A binder to this site on the 16S rRNA aminocarboxypropyltransferase of a Candidatus Bathyarchaeota archaeon faced a mixed chemical problem. Charged helical residues lay beside aliphatic and aromatic side chains, so nonpolar surface had to be covered without stranding charges away from water. All structures and binding effects described here were computed, and none was tested experimentally.

Target sequence: MKLYIWHLKQCDPSKCTGLKLGRKGFASLIYSRHQIPKGSILLNPLALEVLSPIDRFQAEKGGLLVLDCSWERVEESFHVKIPALNRCLPYLVAANPTNYGKPTKLSSAEAMAAALYILGFYDAARRILSIFKWGPTFLDLNREALDSYSRAQSSVQVLEAQRLFMPERNNRYSESET

Starting antibody Fv: VH: EVQLVESGGGLVQPKGSLKLSCAASGFTLDVLYMNWVRQAPGKGLEWVARIESYSRGYVTYYADSVKDRFTISRDDSQSMLYLQMNNLKTEDTAMYYCVRTFRPYWGQGTSVTVSS VL: DIQMTQSPASLSASVGETVTITCRASGNVRFLVAWFQQKQGKSPQLLVYNANMLKDGVPSRFSGSGSGTQYSLKINSLQPEDFGSYYCQHYYNVPLTFGGGTKLEIK

Modelled complex:
């Protein structure tokens, strides 16, 4: 399966995990929206549909694309239609040093590995994480969650599965705080 | 709400057998690794056995102290975890807890006393 | 097998004090460490998992830290209900092992 990192040069190059994946030959770097493969799956935290195993065929056909920067900055700079299927990841916990233990604050490498795992490419997920000292910890922290998501038969079932792994307090949109 | 409710403990003679049960509710059992842990009276905690999830092939693991005597099993359709204990010894006297590994959650325990 | 060495074995402190309990693993456990509180006659209750993640409903005066082979549980501003026994556990691999426990007594 083809793996792509969309690198916008908006992060410290020594700390960008997507850039390291590119330099180590695990993924192809792309630098502009015109290089986005048509029909690829783009991991977008703002997407309405969660990634699930049913996306495997489309990912094999069009490839998997991860953004190597914050999504807030992409939206500010980008006004043309992206020719990709947008998916968000279900609830997962970061292992990278910057965001260790934080839900949904995944590095580009963690996001790509999670997607590969959910799509059933377990060895590929392990391989790309192996180049980071903290990488294997990501799979250890999320093992039951990732196994549960990879068994789901639809995006709805992934959403159902993630509820077990989410803290009760982490329901940002339905929480009534005052 | 998550609940783990153990049962099947009691008084048994050495070399006897017991089967412990654990009823799980409030979560999907089949996706999680499950364990038995025990605590002898006035002692610390000792892991006994683990069974992995369906997607991991239900692989089982045992502490050396219980190997070949105890068998962990699960029935995901009934949300049950089991511990078959054979050839019991006085050293097996303990409170036995059903424990899920993910954000570990402990049942209230069931007491096993092995005495003549 | 990875062993957890917990210290101290017992600890006396006054309400309002801050205490720290430590666990050393004999091998790298990659943050897969939990801390439990056990009251007399009750089952252990989770406080912290994955080294530093506080379980929902646990007071914020509890915190976990550590990496590799060294892990700690800190209790700020002790309350009367904090008296009891505390255990660390790793779940990196089998066998899962526990620290020997710390009995916390409130003066």
């Amino acid at each position: 399966m083809k793996l792509y990192i969309w690198h916008l040069k908006q992060c410290d190059p020594s700390k960008c995990t997507g850039l390291k994946l590119g330099r180590k030959g695990f993924a192809s770097l792309i630098y502009s929206r015109h290089q986005i493969p048509k029909g690829s799956i783009l991991l977008n935290p703002l997407a309405l549909e969660v990634l699930s195993p049913i996306d495997r065929f489309q990912a094999e056909k069009g490839g998997l694309l991860v953004l190597d920067c914050s999504w807030e900055r992409v939206e500010e700079s980008f006004h043309v239609k992206i020719p990709a299927l947008n998916r968000c990841l279900p609830y997962l916990v970061a292992a990278n040093p910057t965001n260790y233990g934080k839900p949904t604050k995944l590095s580009s490498a963690e996001a790509m590995a999670a997607a590969l795992y959910i799509l059933g490419f377990y060895d590929a997920a392990r391989r790309i994480l192996s180049i980071f000292k903290w990488g294997p910890t990501f799979l250890d922290l999320n093992r039951e969650a990732l196994d549960s998501y990879s068994r789901a038969q639809s995006s709805v079932q992934v959403l159902e599965a993630q509820r077990l792994f989410m803290p009760e307090r982490n329901n940002r949109y339905s929480e009534s705080e005052t | 709400e998550v609940q783990l409710v153990e049962s099947g403990g009691g008084l048994v003679q050495p070399k006897g057998s017991l089967k412990l049960s654990c009823a799980a509710s409030g979560f999907t059992l089949d996706v999680l690794y499950m364990n038995w842990v025990r605590q002898a009276p006035g002692k610390g905690l000792e892991w006994v056995a683990r069974i992995e999830s369906y997607s991991r092939g239900y692989v089982t693991y045992y502490a050396d102290s219980v190997k070949d005597r105890f068998t962990i099993s699960r029935d995901d359709s009934q949300s049950m975890l089991y511990l078959q204990m054979n050839n019991l010894k006085t050293e097996d006297t303990a409170m036995y807890y059903c424990v899920r590994t993910f954000r570990p959650y402990w049942g209230q325990g069931t007491s096993v006393t092995v005495s003549s | 097998d990875i062993q957890m060495t917990q210290s101290p074995a017992s600890l006396s402190a006054s309400v309002g004090e801050t205490v720290t309990i430590t666990c050393r693993a004999s091998g790298n456990v990659r943050f897969l460490v939990a801390w439990f509180q056990q009251k007399q006659g009750k089952s252990p209750q989770l406080l912290v998992y994955n080294a530093n993640m506080l379980k929902d409903g646990v007071p914020s005066r509890f915190s976990g830290s550590g990496s590799g082979t060294q892990y700690s549980l800190k209790i700020n501003s002790l309350q009367p209900e904090d008296f009891g026994s505390y255990y660390c556990q790793h779940y990196y691999n089998v066998p899962l092992t526990f620290g020997g426990g710390t009995k916390l007594e409130i003066k």

Numbering is sequential along each chain and follows no antibody scheme. Binder residues are labelled heavy or light, and unlabelled residues belong to the target. Each step modified the best design so far, called the working design.

## Step 1: Heavy 102 and light 50

Heavy F102->Y/light N50->Q altered a CDR-H3 ring resting against F165 and a CDR-L2 residue that touched L141 and made a backbone hydrogen bond to Y100. Predicted affinity went down, and the starting design was kept. The tyrosine added a hydrogen bond to the F165 backbone, but the glutamine lost the bond to Y100, possibly the costlier change.

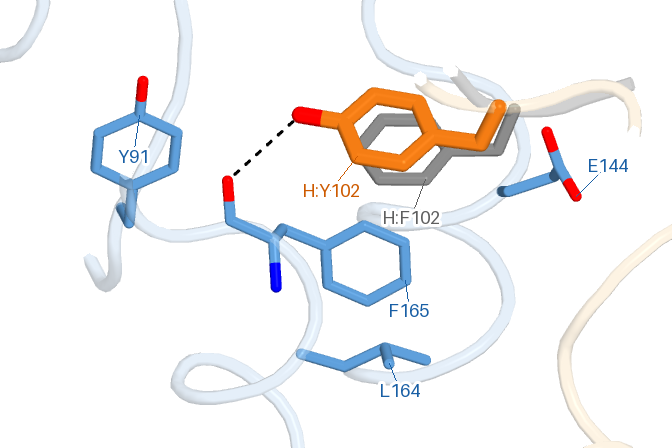
Heavy F102->Y beside Y91, E144, L164 and F165, with the old side chain gray, the new orange and target residues blue. The close-ups each come from a single predicted structure, whose polar contacts are dashed; the text follows the consensus of the predictions, so the two can differ.

## Step 2: Heavy 27 and 32

Heavy F27->W/L32->R changed two CDR-H1 residues touching L164, the leucine also reaching E144 and F165. The variant lost predicted affinity and was discarded. It could not be placed reliably on the target, although extra bulk and charge may have suited this largely nonpolar patch poorly.

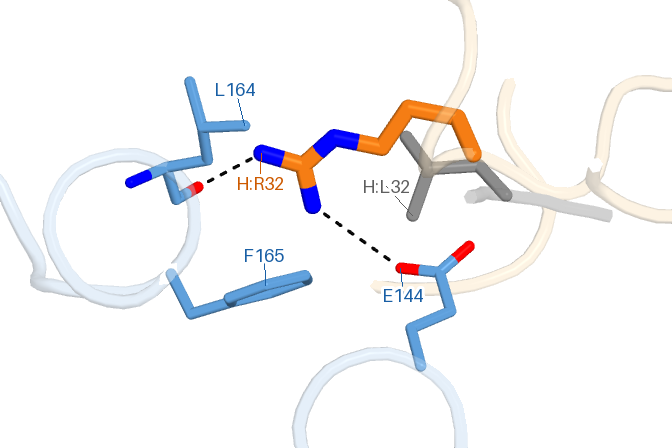
Heavy L32->R with target E144, L164 and F165.

## Step 3: Heavy 103 and light 50

Heavy R103->L/light N50->I replaced a CDR-H3 arginine hydrogen-bonded to the L164 backbone and the asparagine bonded to Y100. The pair pushed modelled binding sharply downward and was dropped. No dependable bound arrangement emerged, but the loss of polar side chains was a plausible cause.

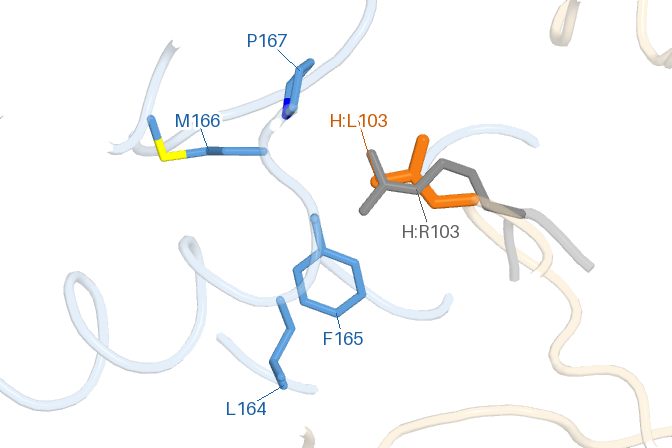
Heavy R103->L with target L164, F165, M166 and P167.

## Step 4: Heavy 102 and 103

Heavy F102->G/R103->M altered the adjacent CDR-H3 contacts with F165 and the L164 backbone. The computed association seemed to deteriorate greatly, and the working design stood. The geometry was uncertain, but removing both the ring and the arginine's hydrogen-bond donors probably left this loop little purchase.

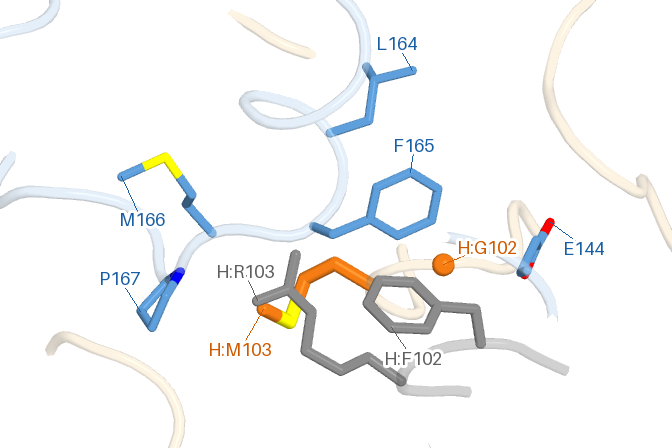
Heavy F102->G/R103->M with target E144 and L164 through P167.

## Step 5: Heavy 30 and 102

Heavy D30->Q/F102->W neutralized the CDR-H1 salt-bridge partner of R151 and enlarged the ring against F165. Judged against the working design, the predicted hold was far looser, and the variant was set aside. Without a reliable complex, lost charge pairing and crowding both remained possible explanations.

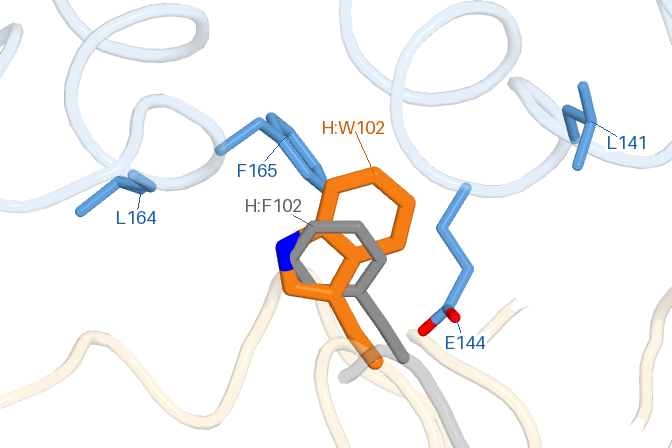
Heavy F102->W with target L141, E144, L164 and F165.

## Step 6: Heavy 32 and light 30

Heavy L32->V/light R30->G shortened the leucine touching E144, L164 and F165 and removed the CDR-L1 side chain paired with D140. Carrying both, the binder was expected to attach much less firmly, so neither was kept. Its placement was unresolved, though shorter nonpolar reach and the missing salt bridge could each have contributed.

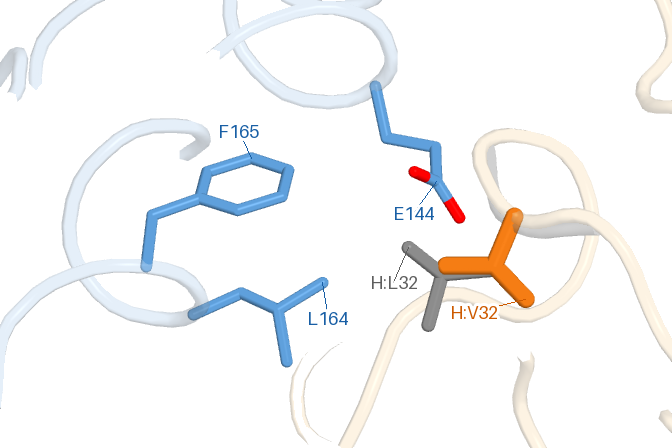
Heavy L32->V, laid onto the earlier design's pose, with target E144, L164 and F165.

## Step 7: Light 31 and 32

Light F31->I/L32->M changed CDR-L1, where the phenylalanine lay against Y100 and the leucine against D140 and L141. Predicted affinity went up, and this became the working design. The isoleucine touched both Y100 and L141, while the methionine preserved the leucine's contacts. Elsewhere, heavy S55 reached D147 and light N50 left L141. A better fit around L141 may have helped, but neither substitution was isolated.

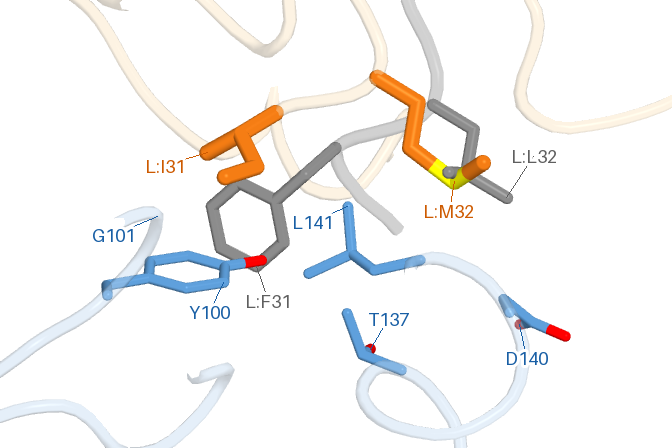
Light F31->I/L32->M with target Y100, G101, T137, D140 and L141.

## Step 8: Heavy 55 and light 52

Heavy S55->I/light N52->R replaced a CDR-H2 serine touching D147 and a CDR-L2 asparagine that by then had no consistent partner. The variant gained predicted affinity and was carried forward. The isoleucine spanned D147 and R151, while the arginine hydrogen-bonded to the Y100 backbone, lay against Y173 and made backbone bonds with S174. Light L54 and V58 also bonded to R172. This broader engagement of target loops may have helped offset the lost salt bridge between heavy D30 and R151.

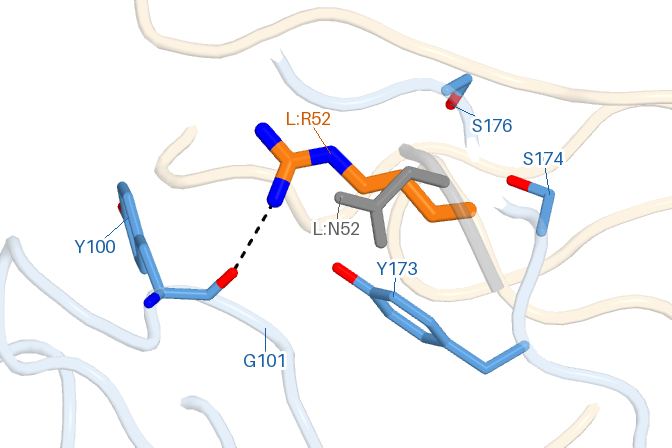
Light N52->R with target Y100, G101, Y173, S174 and S176.

## Step 9: Heavy 32 and light 92

Heavy L32->A/light Y92->F trimmed the leucine against L164 and F165 and removed the hydroxyl from a CDR-L3 ring touching D140. These substitutions drove computed binding steeply downward and were discarded. The phenylalanine still met D140, but the alanine only grazed E144, and heavy R56 lost its interactions with Y117, R143 and D147. Uncovering the nonpolar patch was a likely contributor.

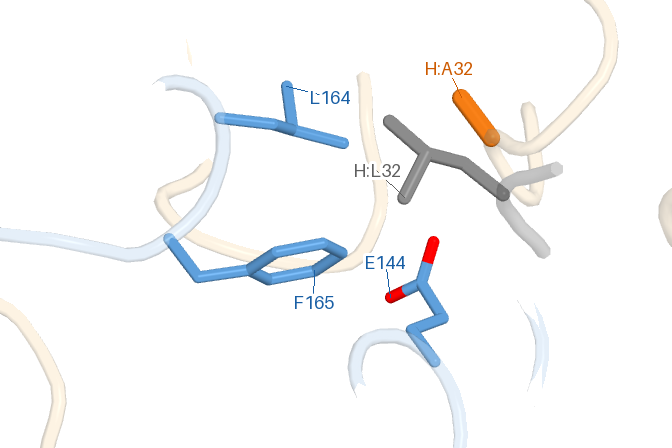
Heavy L32->A with target E144, L164 and F165.

## Step 10: Light 30 and 49

Light R30->H/Y49->K changed an arginine then hydrogen-bonded to T137 and a framework tyrosine that brushed P167. The modelled association appeared to deteriorate markedly, leaving the working design unchanged. The histidine kept the T137 bond, the lysine found no stable partner, and light R52 and D56 lost contact with Y173 and E168, respectively. These modest changes did not readily explain so large a decline.

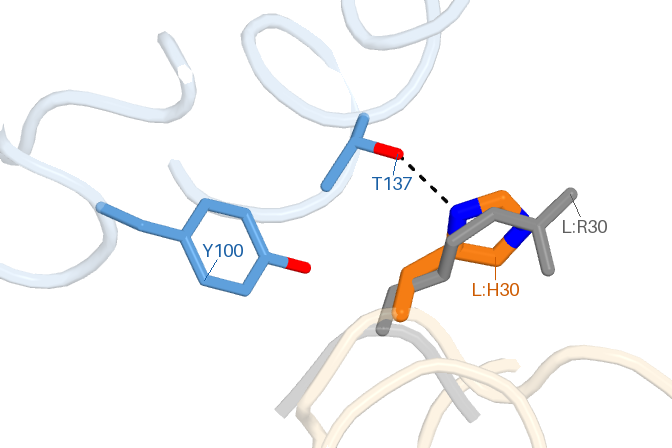
Light R30->H with target Y100 and T137.

## Step 11: Heavy 32 and light 49

Heavy L32->P/light Y49->K again replaced the leucine against L164 and F165 and the tyrosine near P167. Relative to the working design, the predicted hold was much looser, and the pair was dropped. The binder shifted, the proline scarcely reached L164, and the lysine remained unpartnered. Heavy Y33 gained other contacts but lost its backbone bond to E144. Proline may have distorted CDR-H1, although the lysine could also have been responsible.

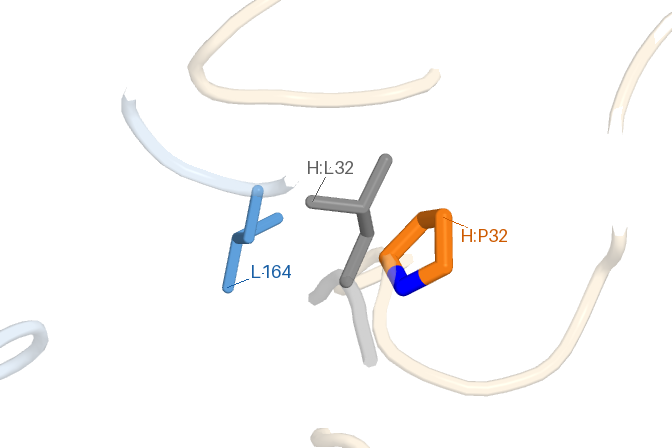
Heavy L32->P with target L164, the old binder laid onto the new pose.

## Step 12: Heavy 101 and light 31

Heavy T101->G/light I31->F removed a CDR-H3 side chain lacking any regular contact and restored phenylalanine where isoleucine touched Y100 and L141. The binder was predicted to attach more firmly and became the working design. In a shifted pose, the phenylalanine met Y100 and T137, heavy E52 formed a salt bridge with R143, and heavy Y105 hydrogen-bonded to E168. However, heavy R50 approached the like-charged R143, and heavy Y33 lost its bond to E144. The glycine had no partner but may have let its loop settle differently.

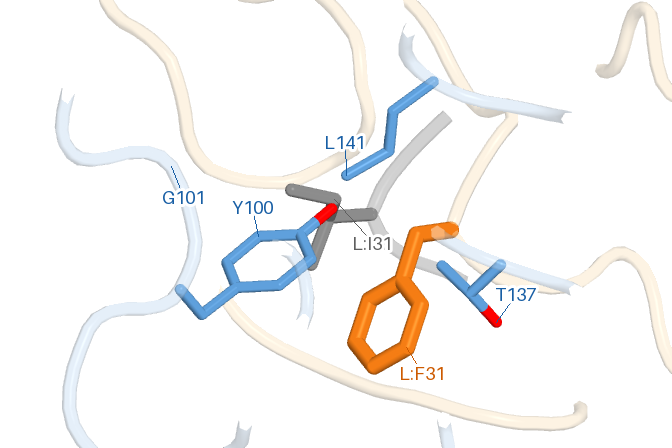
Light I31->F with target Y100, G101, T137 and L141.

## Step 13: Heavy 54 and 56

Heavy Y54->F/R56->W altered a CDR-H2 tyrosine grazing R151 and an arginine that bonded to Y117, lay against R143 and formed a salt bridge with D147. Predicted affinity fell sharply, and the variant was rejected. The phenylalanine contacted R151, and the tryptophan touched R143 and hydrogen-bonded to D147. These contacts apparently could not replace the salt bridge, the Y117 bond and the link from heavy Y105 to E168, all of which were lost.

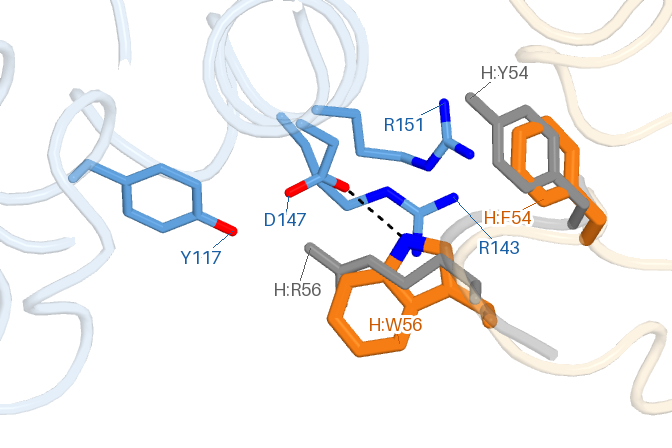
Heavy Y54->F/R56->W with target Y117, R143, D147 and R151.

## Step 14: Heavy 52 and 56

Heavy E52->S/R56->I replaced the salt-bridge partners of R143 and D147. The variant suffered a large loss of predicted affinity and was not retained. No trustworthy pose was obtained, but neutral side chains presumably complemented this charged helix poorly.

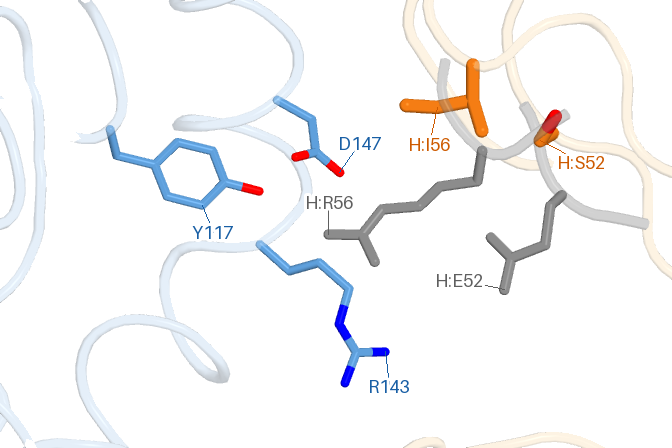
Heavy E52->S/R56->I with target Y117, R143 and D147.

## The resulting design and the target's preferences

The best design came from step 12 and was predicted to bind far better than the start. It carried heavy S55->I/T101->G and light L32->M/N52->R.

Final sequence: VH: EVQLVESGGGLVQPKGSLKLSCAASGFTLDVLYMNWVRQAPGKGLEWVARIESYIRGYVTYYADSVKDRFTISRDDSQSMLYLQMNNLKTEDTAMYYCVRGFRPYWGQGTSVTVSS VL: DIQMTQSPASLSASVGETVTITCRASGNVRFMVAWFQQKQGKSPQLLVYNARMLKDGVPSRFSGSGSGTQYSLKINSLQPEDFGSYYCQHYYNVPLTFGGGTKLEIK

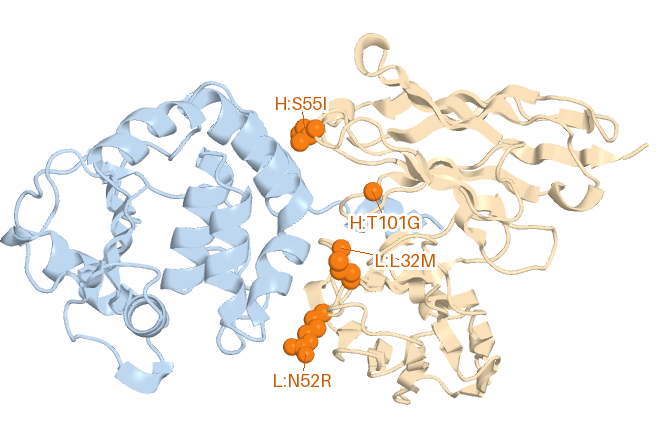
The final complex, with the target pale blue, the binder pale orange and side chains differing from the start as orange spheres.

The predictions favored nonpolar cover for the L164 and F165 patch, supplied by heavy L32 and F102. Around it they favored complementary charges: heavy E52 for R143, heavy R56 for D147, heavy R103 for E168 and light R30 for D140. Y100 was held by the ring of light F31, the long side chain of light R52 and a backbone hydrogen bond from light N50. A branched nonpolar residue at heavy 55, glycine at heavy 101 and methionine at light 32 each accompanied a gain.

The predictions disfavored variants that shortened or charged heavy L32, replaced heavy F102 or light N50, removed the charge-pairing arginines, or placed lysine at light 49. Because every substitution was made with a partner, these preferences for individual positions remained inferences.